# Pairing a minibinder with a Myxococcia HIT domain

An isoleucine just past the end of a β-strand is the landmark of this site on a HIT domain-containing protein from Myxococcia. Both a strand and a helix of the 91-residue starting minibinder rest against it.

Target sequence: MARLWAPWRSKYIQSVPDEAEQRRADACIFCDYPREPADKHAQRYLLSVGEHALVILNRYPYNPGHLMVVPRAHVATPSELGEPSFRVLAECLRRVSWAMQQVLSPDGLNVGMNIGRAGGAGIADHCHYHVVPRWSGDTNFMPVVGETRVMSVSLEECYAQLLPAVGELVPAVEAEQRSAGGQP

Starting binder: MKKRKKNKFAYVEIHFYKDGEEIIEKFGFFNDDGKLDEDKINEMVKAIKKYKKKGYVPMIWLFFPPDDEDPEEIIERFPELVKEIQKRLKR

Here is the predicted structure of the unmutated complex.
Amino acid sequence: MARLWAPWRSKYIQSVPDEAEQRRADACIFCDYPREPADKHAQRYLLSVGEHALVILNRYPYNPGHLMVVPRAHVATPSELGEPSFRVLAECLRRVSWAMQQVLSPDGLNVGMNIGRAGGAGIADHCHYHVVPRWSGDTNFMPVVGETRVMSVSLEECYAQLLPAVGELVPAVEAEQRSAGGQP
Amino acid sequence: MKKRKKNKFAYVEIHFYKDGEEIIEKFGFFNDDGKLDEDKINEMVKAIKKYKKKGYVPMIWLFFPPDDEDPEEIIERFPELVKEIQKRLKR
Repeated sequence: MARLWAPWRSKYIQSVPDEAEQRRADACIFCDYPREPADKHAQRYLLSVGEHALVILNRYPYNPGHLMVVPRAHVATPSELGEPSFRVLAECLRRVSWAMQQVLSPDGLNVGMNIGRAGGAGIADHCHYHVVPRWSGDTNFMPVVGETRVMSVSLEECYAQLLPAVGELVPAVEAEQRSAGGQP
Repeated sequence: MKKRKKNKFAYVEIHFYKDGEEIIEKFGFFNDDGKLDEDKINEMVKAIKKYKKKGYVPMIWLFFPPDDEDPEEIIERFPELVKEIQKRLKR
């Protein structure tokens, strides 16, 4: 099973957002993007947004469909989350992984997180899980064919494929956990 | 509960990366009764501390082999493992 080549990708997330208009180096896309109007979320590849968590496609994917499950709270480690946020995040990770299996039919999954990493910029201290689909021989994935299926692995097409299964995921988890936990 | 083949189980690797150099250490995730194994967690923490001192960047990965029939149960436990490792690294 291939492994994810991670540190330079983490550096990209820790650094300045890569949209055309640069923000200050201390901007955090995980904090900023969900606060934008909802009609901009597709432009940011936000798949689902709730009170405690969000799901977003990675703009620099190692494999097509590489996404992140992110707490809304800007904390460096999951141990710093309050219990409701931690439970929502964990359940979202489980459900997103299932949705990925159903939608993309990968041969396997890698689920990961950087450990103890403190970014040089403050925004890089926003912890997040990676969920990466894997296929046999995925190091040669992109050159395989001129078929429409190769075109469907573009970032925009991965977003469109995942959105029906993932778009309401975080709010649904939150609603279910409020009912089960009896939270006000 | 079905007996699981050795290569069907999810497992944890910690990948230590430093400028083109990579070290991989593999760890069990649960003991034989399905509970988090305190000794395995302590081994992971010790390895992370060792390699961080040497300038490596650690990344913890949960891998599922292709024929794992029910990966969601193991995925559900991964956040708890990561949280515990992070807490022990702060001590």

All structures and outcomes here are computed, and none has been tested by experiment.

The binder's third strand forms backbone hydrogen bonds with target Leu109, Val111, Met113 and that isoleucine, Ile115. Its second helix lies across target Phe86, Leu93, Arg94 and Tyr129. Each step is compared with the parent, the best design up to that point.

## Step 1

What does I60F+P71T do?

Prediction: It is expected to hurt, and the parent stays. Binder Ile60, in the third strand, pairs with target Met113 and leans on Ile115, while binder Pro71, in the second helix, grazes target Gln101. The variant cannot be placed reliably, and either substitution could be responsible.

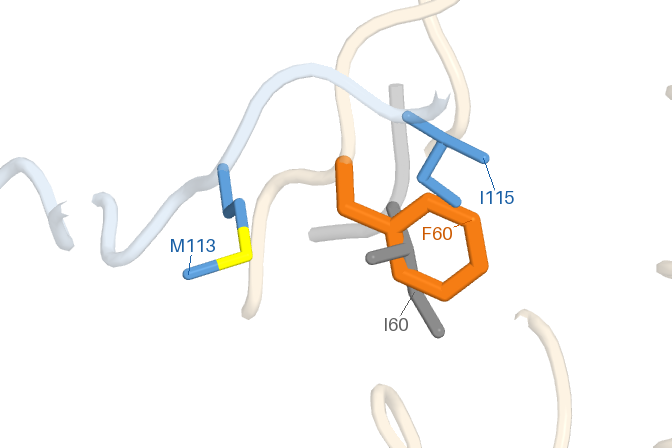
I60F near target Met113 and Ile115, with the old side chain gray, the new one orange and target residues blue. Only one of the repeated predictions is pictured each time, with dashes for its possible hydrogen bonds; only those that persist from model to model count as bonds in the text.

## Step 2

How does P66T+E72N fare?

Prediction: It comes out ahead and becomes the parent. In the loop after the third strand, binder Pro66 meets only target Asp107. Threonine adds contacts with target Gln101, Gly108 and Leu109, and hydrogen-bonds to the backbone of Pro106 and Asp107. Unlike proline, it has a backbone NH and a hydroxyl, which probably secure the end of the strand pairing. On the helix, binder Asn72 keeps glutamate's contact with target Arg94 and adds Trp98, so both substitutions may contribute.

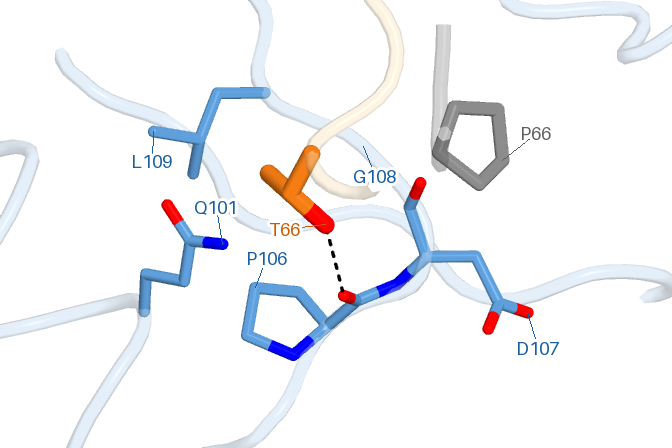
P66T beside target Gln101, Pro106 and Asp107, with the old binder overlaid on the new pose.

## Step 3

What follows from I60A+P71H?

Prediction: Predicted binding is greatly reduced, and the pair is dropped. In the parent, binder Ile60 lies against target Met113 and Ile115, and binder Pro71 against target Trp98. Alanine may leave a hydrophobic gap, but the variant has no dependable placement to inspect.

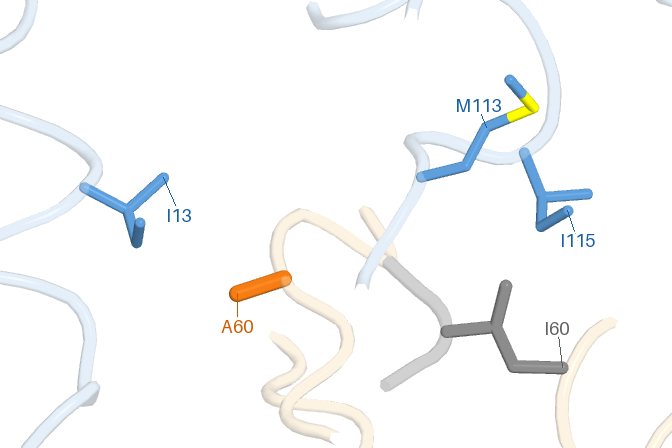
I60A overlaid on the parent's pose, near target Ile13, Met113 and Ile115.

## Step 4

What about I60L+I75V?

Prediction: It falls far behind the parent. Binder Ile60 covers target Met113 and Ile115, and the helix residue Ile75 covers target Leu93, Arg94 and Ser97. Leucine shifts a branch and valine removes a carbon, and no convincing complex emerges. Shape may therefore matter as much as hydrophobicity at one or both positions.

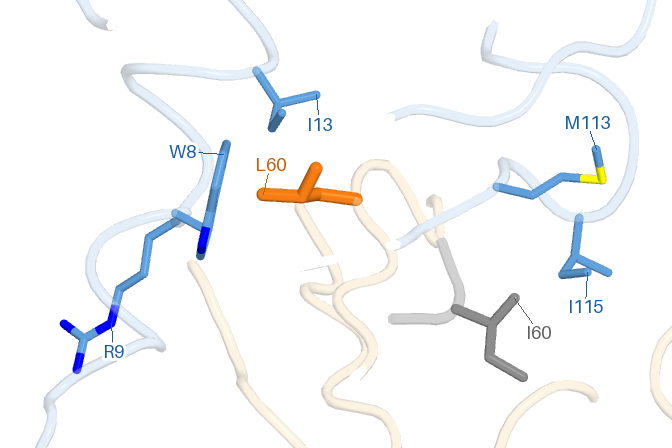
I60L overlaid on the parent's pose, near target Trp8, Met113 and Ile115.

## Step 5

Does P71R+N72G change the picture?

Prediction: It is expected to hurt and is not kept. Binder Arg71 retains proline's contact with target Trp98 and adds a hydrogen bond to Gln101. Binder Gly72, however, loses target Trp98 and nearly loses Arg94, while binder Val82 leaves target Met113. Lost packing and glycine's flexibility in a helix plausibly outweigh the new bond.

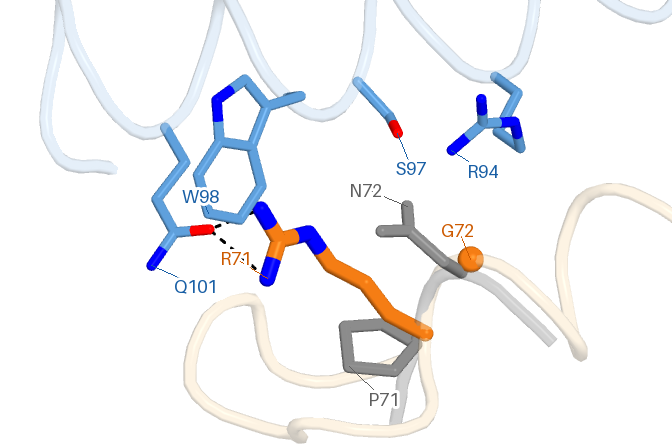
P71R+N72G beside target Arg94, Trp98 and Gln101.

## Step 6

Where does F64Y+K90Y lead?

Prediction: Predicted binding is sharply reduced, so the parent stands. Binder Phe64, on the third strand, pairs with the backbone of target Leu109 and touches Leu109 and Val111. Tyrosine hydrogen-bonds to target Gln101 but loses the backbone bond and Val111, suggesting that accommodating its hydroxyl disturbs the pairing. Binder position 90 trades a faint contact with target Ser79 for Thr77, and may share responsibility.

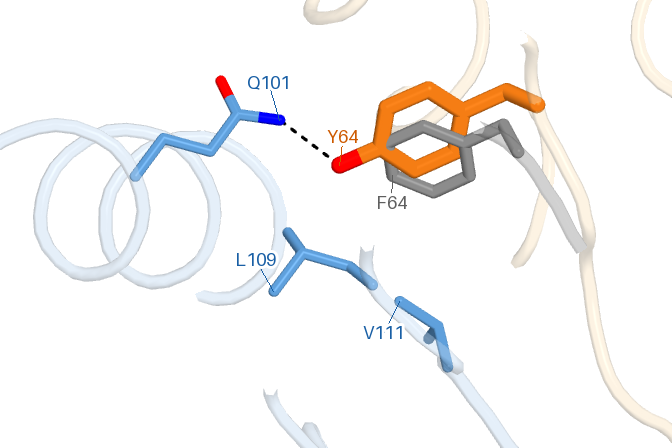
F64Y among target Gln101, Leu109 and Val111.

## Step 7

What is the effect of H15Y+V82D?

Prediction: It comes out far behind and is discarded. Binder His15, on the first strand, only brushes target Trp8, whereas the helix residue Val82 nestles against target Pro78 and Met113. The variant's placement is uncertain, but burying aspartate's charge among nonpolar groups is a likely cost.

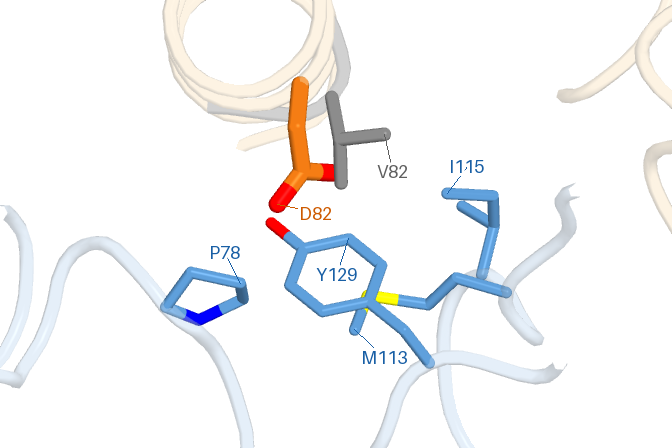
V82D overlaid on the parent's pose, near target Pro78, Met113 and Tyr129.

## Step 8

How does Y17W+K83F compare?

Prediction: Predicted binding is reduced, and neither substitution is retained. On the first strand, binder Trp17 keeps tyrosine's contact with target Arg9 but loses Ser10. On the helix, binder Phe83 keeps target Ser79 but loses Phe86. Binder Pro79 and Val82 also leave target Phe86 and Met113, respectively, so the added bulk may displace the helix.

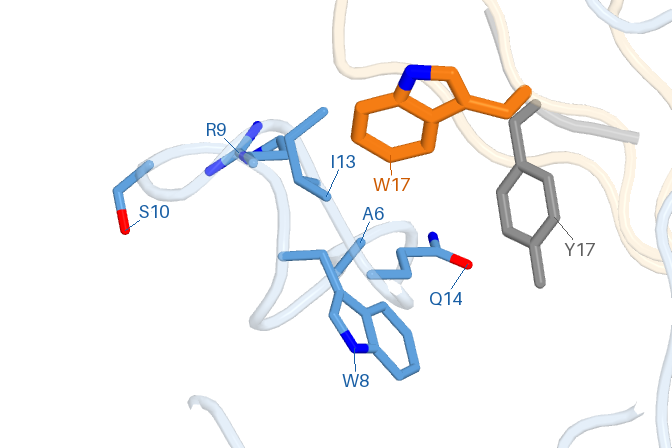
Y17W near target Trp8, Arg9 and Ser10.

## Step 9

What happens with P65K+T66E+P79L?

Prediction: It is expected to hurt, leaving the parent in place. Binder position 65 remains marginal, but Glu66 touches only target Gln101 and loses threonine's hydrogen bonds to the target backbone, a plausible cause. The helix also suffers: binder Leu79 lacks proline's contact with target Phe86, and binder Val82 leaves target Pro78.

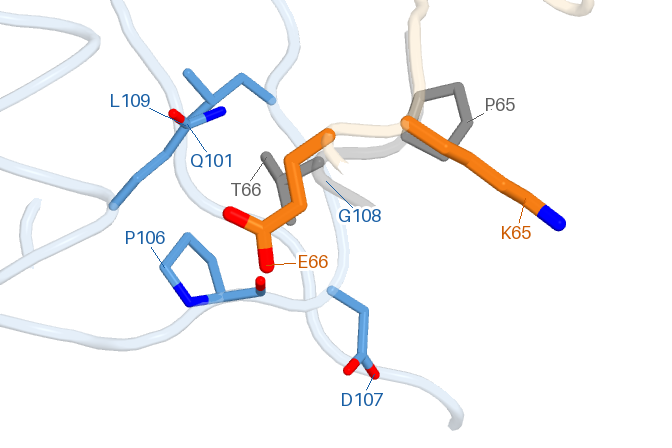
P65K+T66E beside target Gln101, Pro106 and Asp107.

## Step 10

What does P71V+K83L+Q86T do?

Prediction: Predicted binding is improved, making this the parent. All three lie on the second helix. Binder Leu83 keeps lysine's contacts with target Ser79 and Phe86 and adds Pro78, a largely nonpolar patch that probably suits leucine. Binder Thr86 preserves contacts with target Thr77 and Ile115, while binder Val71 gives up target Trp98 and skims Gln101. Binder Met59 and Val82 lose target Met113, so the contacts only partly explain the gain.

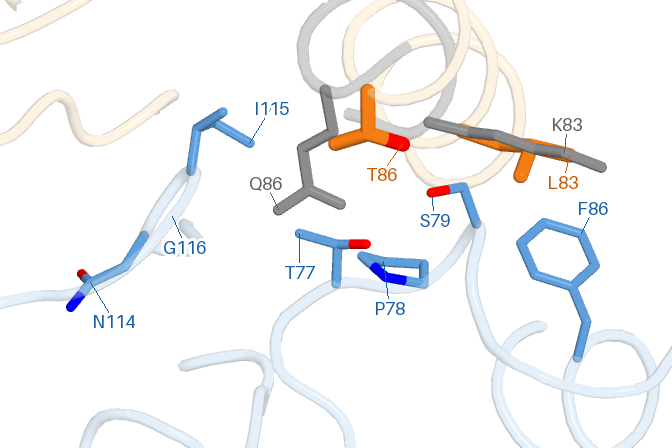
K83L+Q86T among target Thr77, Pro78, Phe86 and Ile115.

## Step 11

How does D67K+P79S fare?

Prediction: It is expected to help and is carried forward. Binder loop position 67 shifts from grazing target Gln101 to grazing Asp107, where a positive charge may be welcome. Binder Ser79 only brushes target Phe86, Ala90, Leu93 and Tyr129, which proline pressed against. Binder Thr86 gains a hydrogen bond to the target's own Ser79, though binder Tyr17 and Phe64 lose target Arg9 and Val111, respectively. Removing proline may relax the helix, but the contacts give no clear explanation.

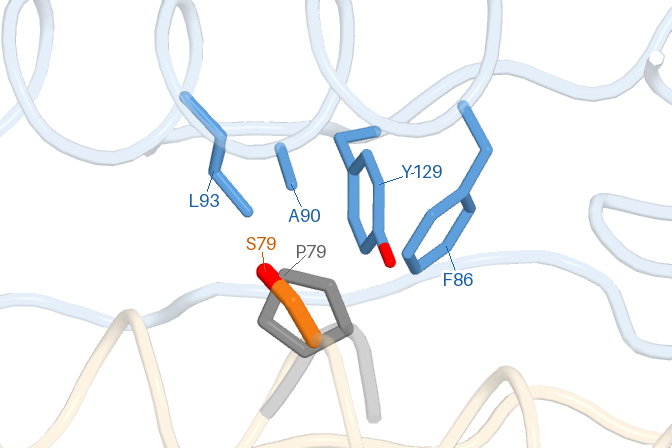
P79S facing target Phe86, Ala90, Leu93 and Tyr129.

## Step 12

What about V57S+P58A+F63H?

Prediction: Predicted binding is essentially unchanged, and the parent stays. Along the third strand, binder Ser57 loosens valine's contact with target Ala118. Binder Ala58 keeps the backbone bond to target Ile115 and adds one to Gly116, while binder His63 adds a hydrogen bond to its existing partner, target Asn110. The new bonds may merely replace bonds to water.

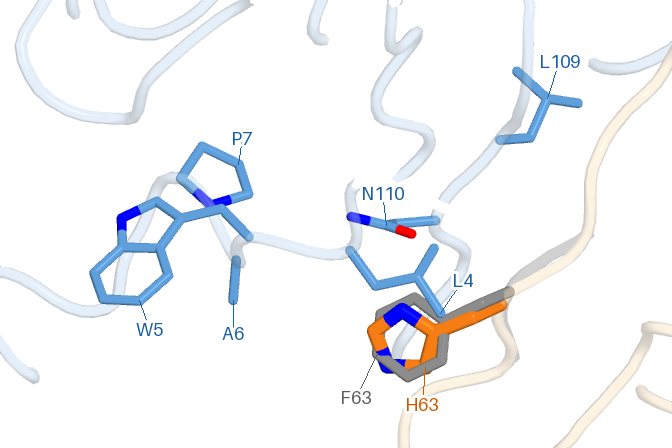
F63H near target Trp5, Leu109 and Asn110.

## Step 13

Where does V57S+M59Q lead?

Prediction: It comes out about level and is not adopted. Binder Met59, on the third strand, touches target Ile13, Met113 and Asn114, whereas glutamine keeps only Asn114 and hydrogen-bonds to it. Binder Ser57 again eases off target Ala118. Polar gains seem to balance lost packing.

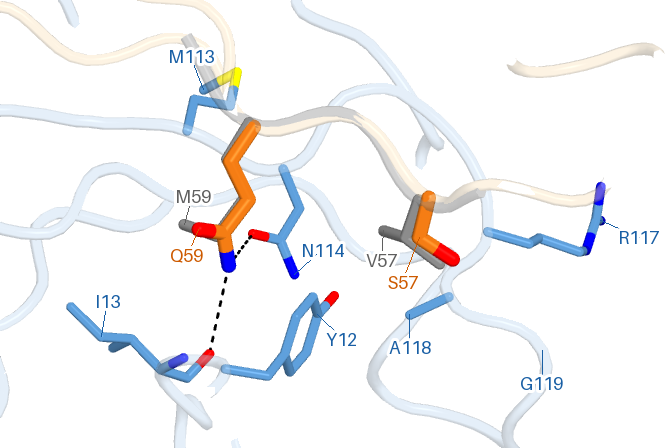
V57S+M59Q near target Ile13, Asn114 and Ala118.

## Step 14

What is the effect of H15I+E21K+F63H?

Prediction: It is expected neither to help nor to hurt, so the parent remains. Binder Ile15 newly reaches target Arg9, and position 21, on the second strand, still has no lasting contact. Binder His63 bonds to target Asn110 and touches Trp5. Binder Tyr11 and Glu22 also reach the target's N-terminal segment, where extra contacts appear to earn little.

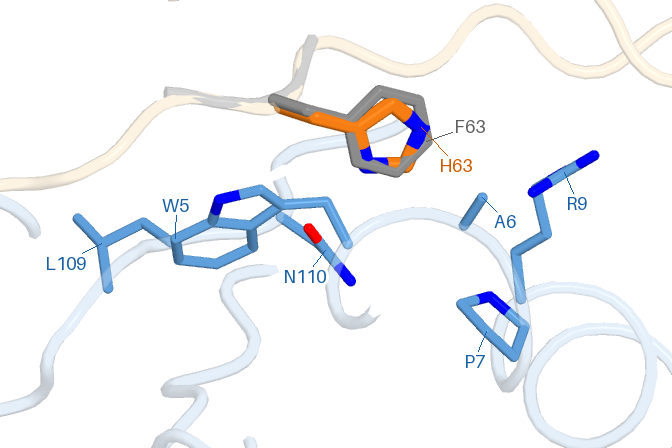
F63H beside target Trp5, Arg9 and Asn110.

## Step 15

How does Y17K+K52E compare?

Prediction: Predicted binding holds steady, and the pair is set aside. Binder Lys17 skims target Gln14, as tyrosine does, but no longer Trp8. Binder position 52, on the first helix, grazes target Ile115 and Gly116 with either charge. Both positions look peripheral in this parent.

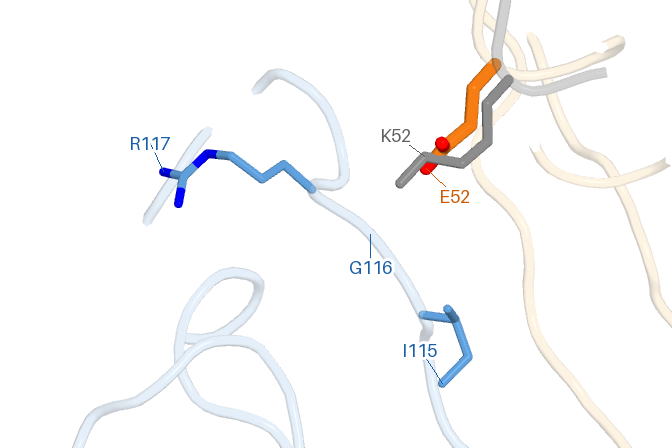
K52E near target Ile115, Gly116 and Arg117.

## Step 16

What happens with M59Q+F63H?

Prediction: It roughly ties with the parent, which is kept. Binder Gln59 and His63 add hydrogen bonds to target Asn114 and Asn110, respectively, while methionine's contacts with target Ile13 and Met113 disappear. Both positions apparently accept polar or nonpolar side chains.

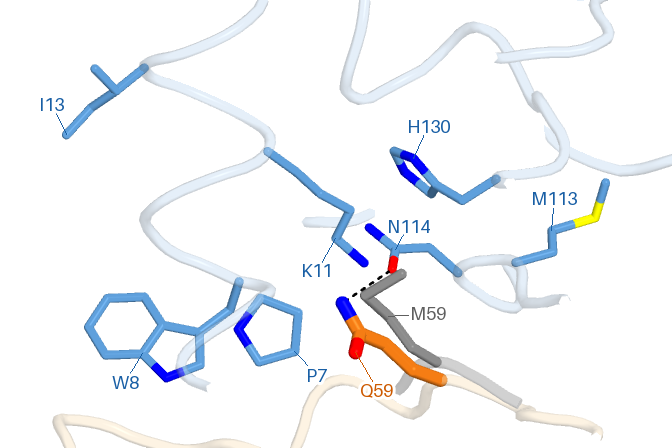
M59Q among target Ile13, Met113 and Asn114.

## Step 17

What follows from Y56F+V57S+N72S?

Prediction: Predicted binding is much the same, and the parent stands. Binder Phe56, in a loop, comes just within reach of target Ala118 as binder Ser57 draws back from it. Binder Ser72 keeps asparagine's contact with target Arg94 and adds a hydrogen bond. These small changes may cancel.

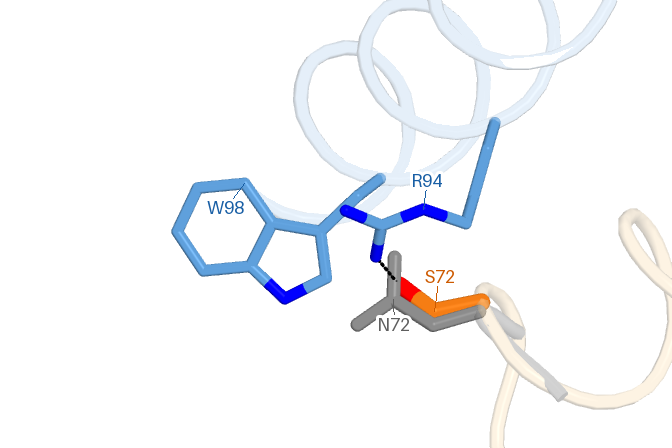
N72S beside target Arg94 and Trp98.

## Which design leads overall?

The design from step 11 comes out far ahead of the start in the prediction, with a confidently modelled interface. It carries P66T+D67K+P71V+E72N+P79S+K83L+Q86T.

Final binder: MKKRKKNKFAYVEIHFYKDGEEIIEKFGFFNDDGKLDEDKINEMVKAIKKYKKKGYVPMIWLFFPTKDEDVNEIIERFSELVLEITKRLKR

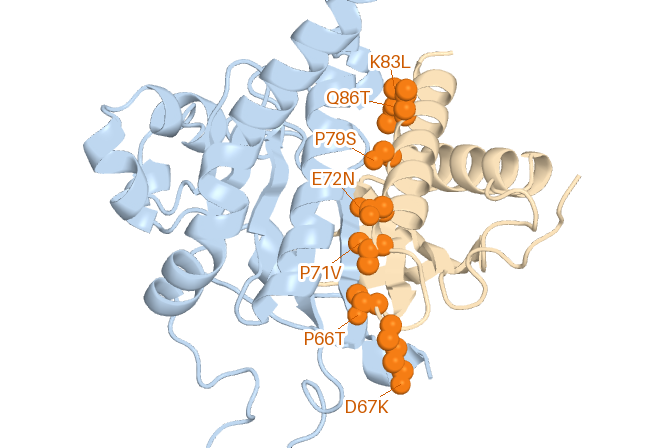
The final complex, with the target pale blue, the binder pale orange and side chains that differ from the start as orange spheres.

## What does this target want from a binder?

The predictions favor a strand that pairs with the target backbone through binder positions 58, 60, 62 and 64, with isoleucine at 60 and phenylalanine at 64. Threonine at 66 extends the hydrogen bonding to target Pro106 and Asp107.

On the binder helix, they favor aliphatic Ile75, Val82 and Leu83, with small polar residues at 72, 79 and 86. Binder Trp61 and Phe78 make broad contacts but are never varied. Binder positions 57, 59 and 63 tolerate polar side chains without predicted gain.

The predictions argue against reshaping binder Ile60 or Ile75, and against tyrosine at 64, glutamate at 66, glycine at 72, aspartate at 82 or phenylalanine at 83. Every step combines substitutions, so each single-position preference remains an inference.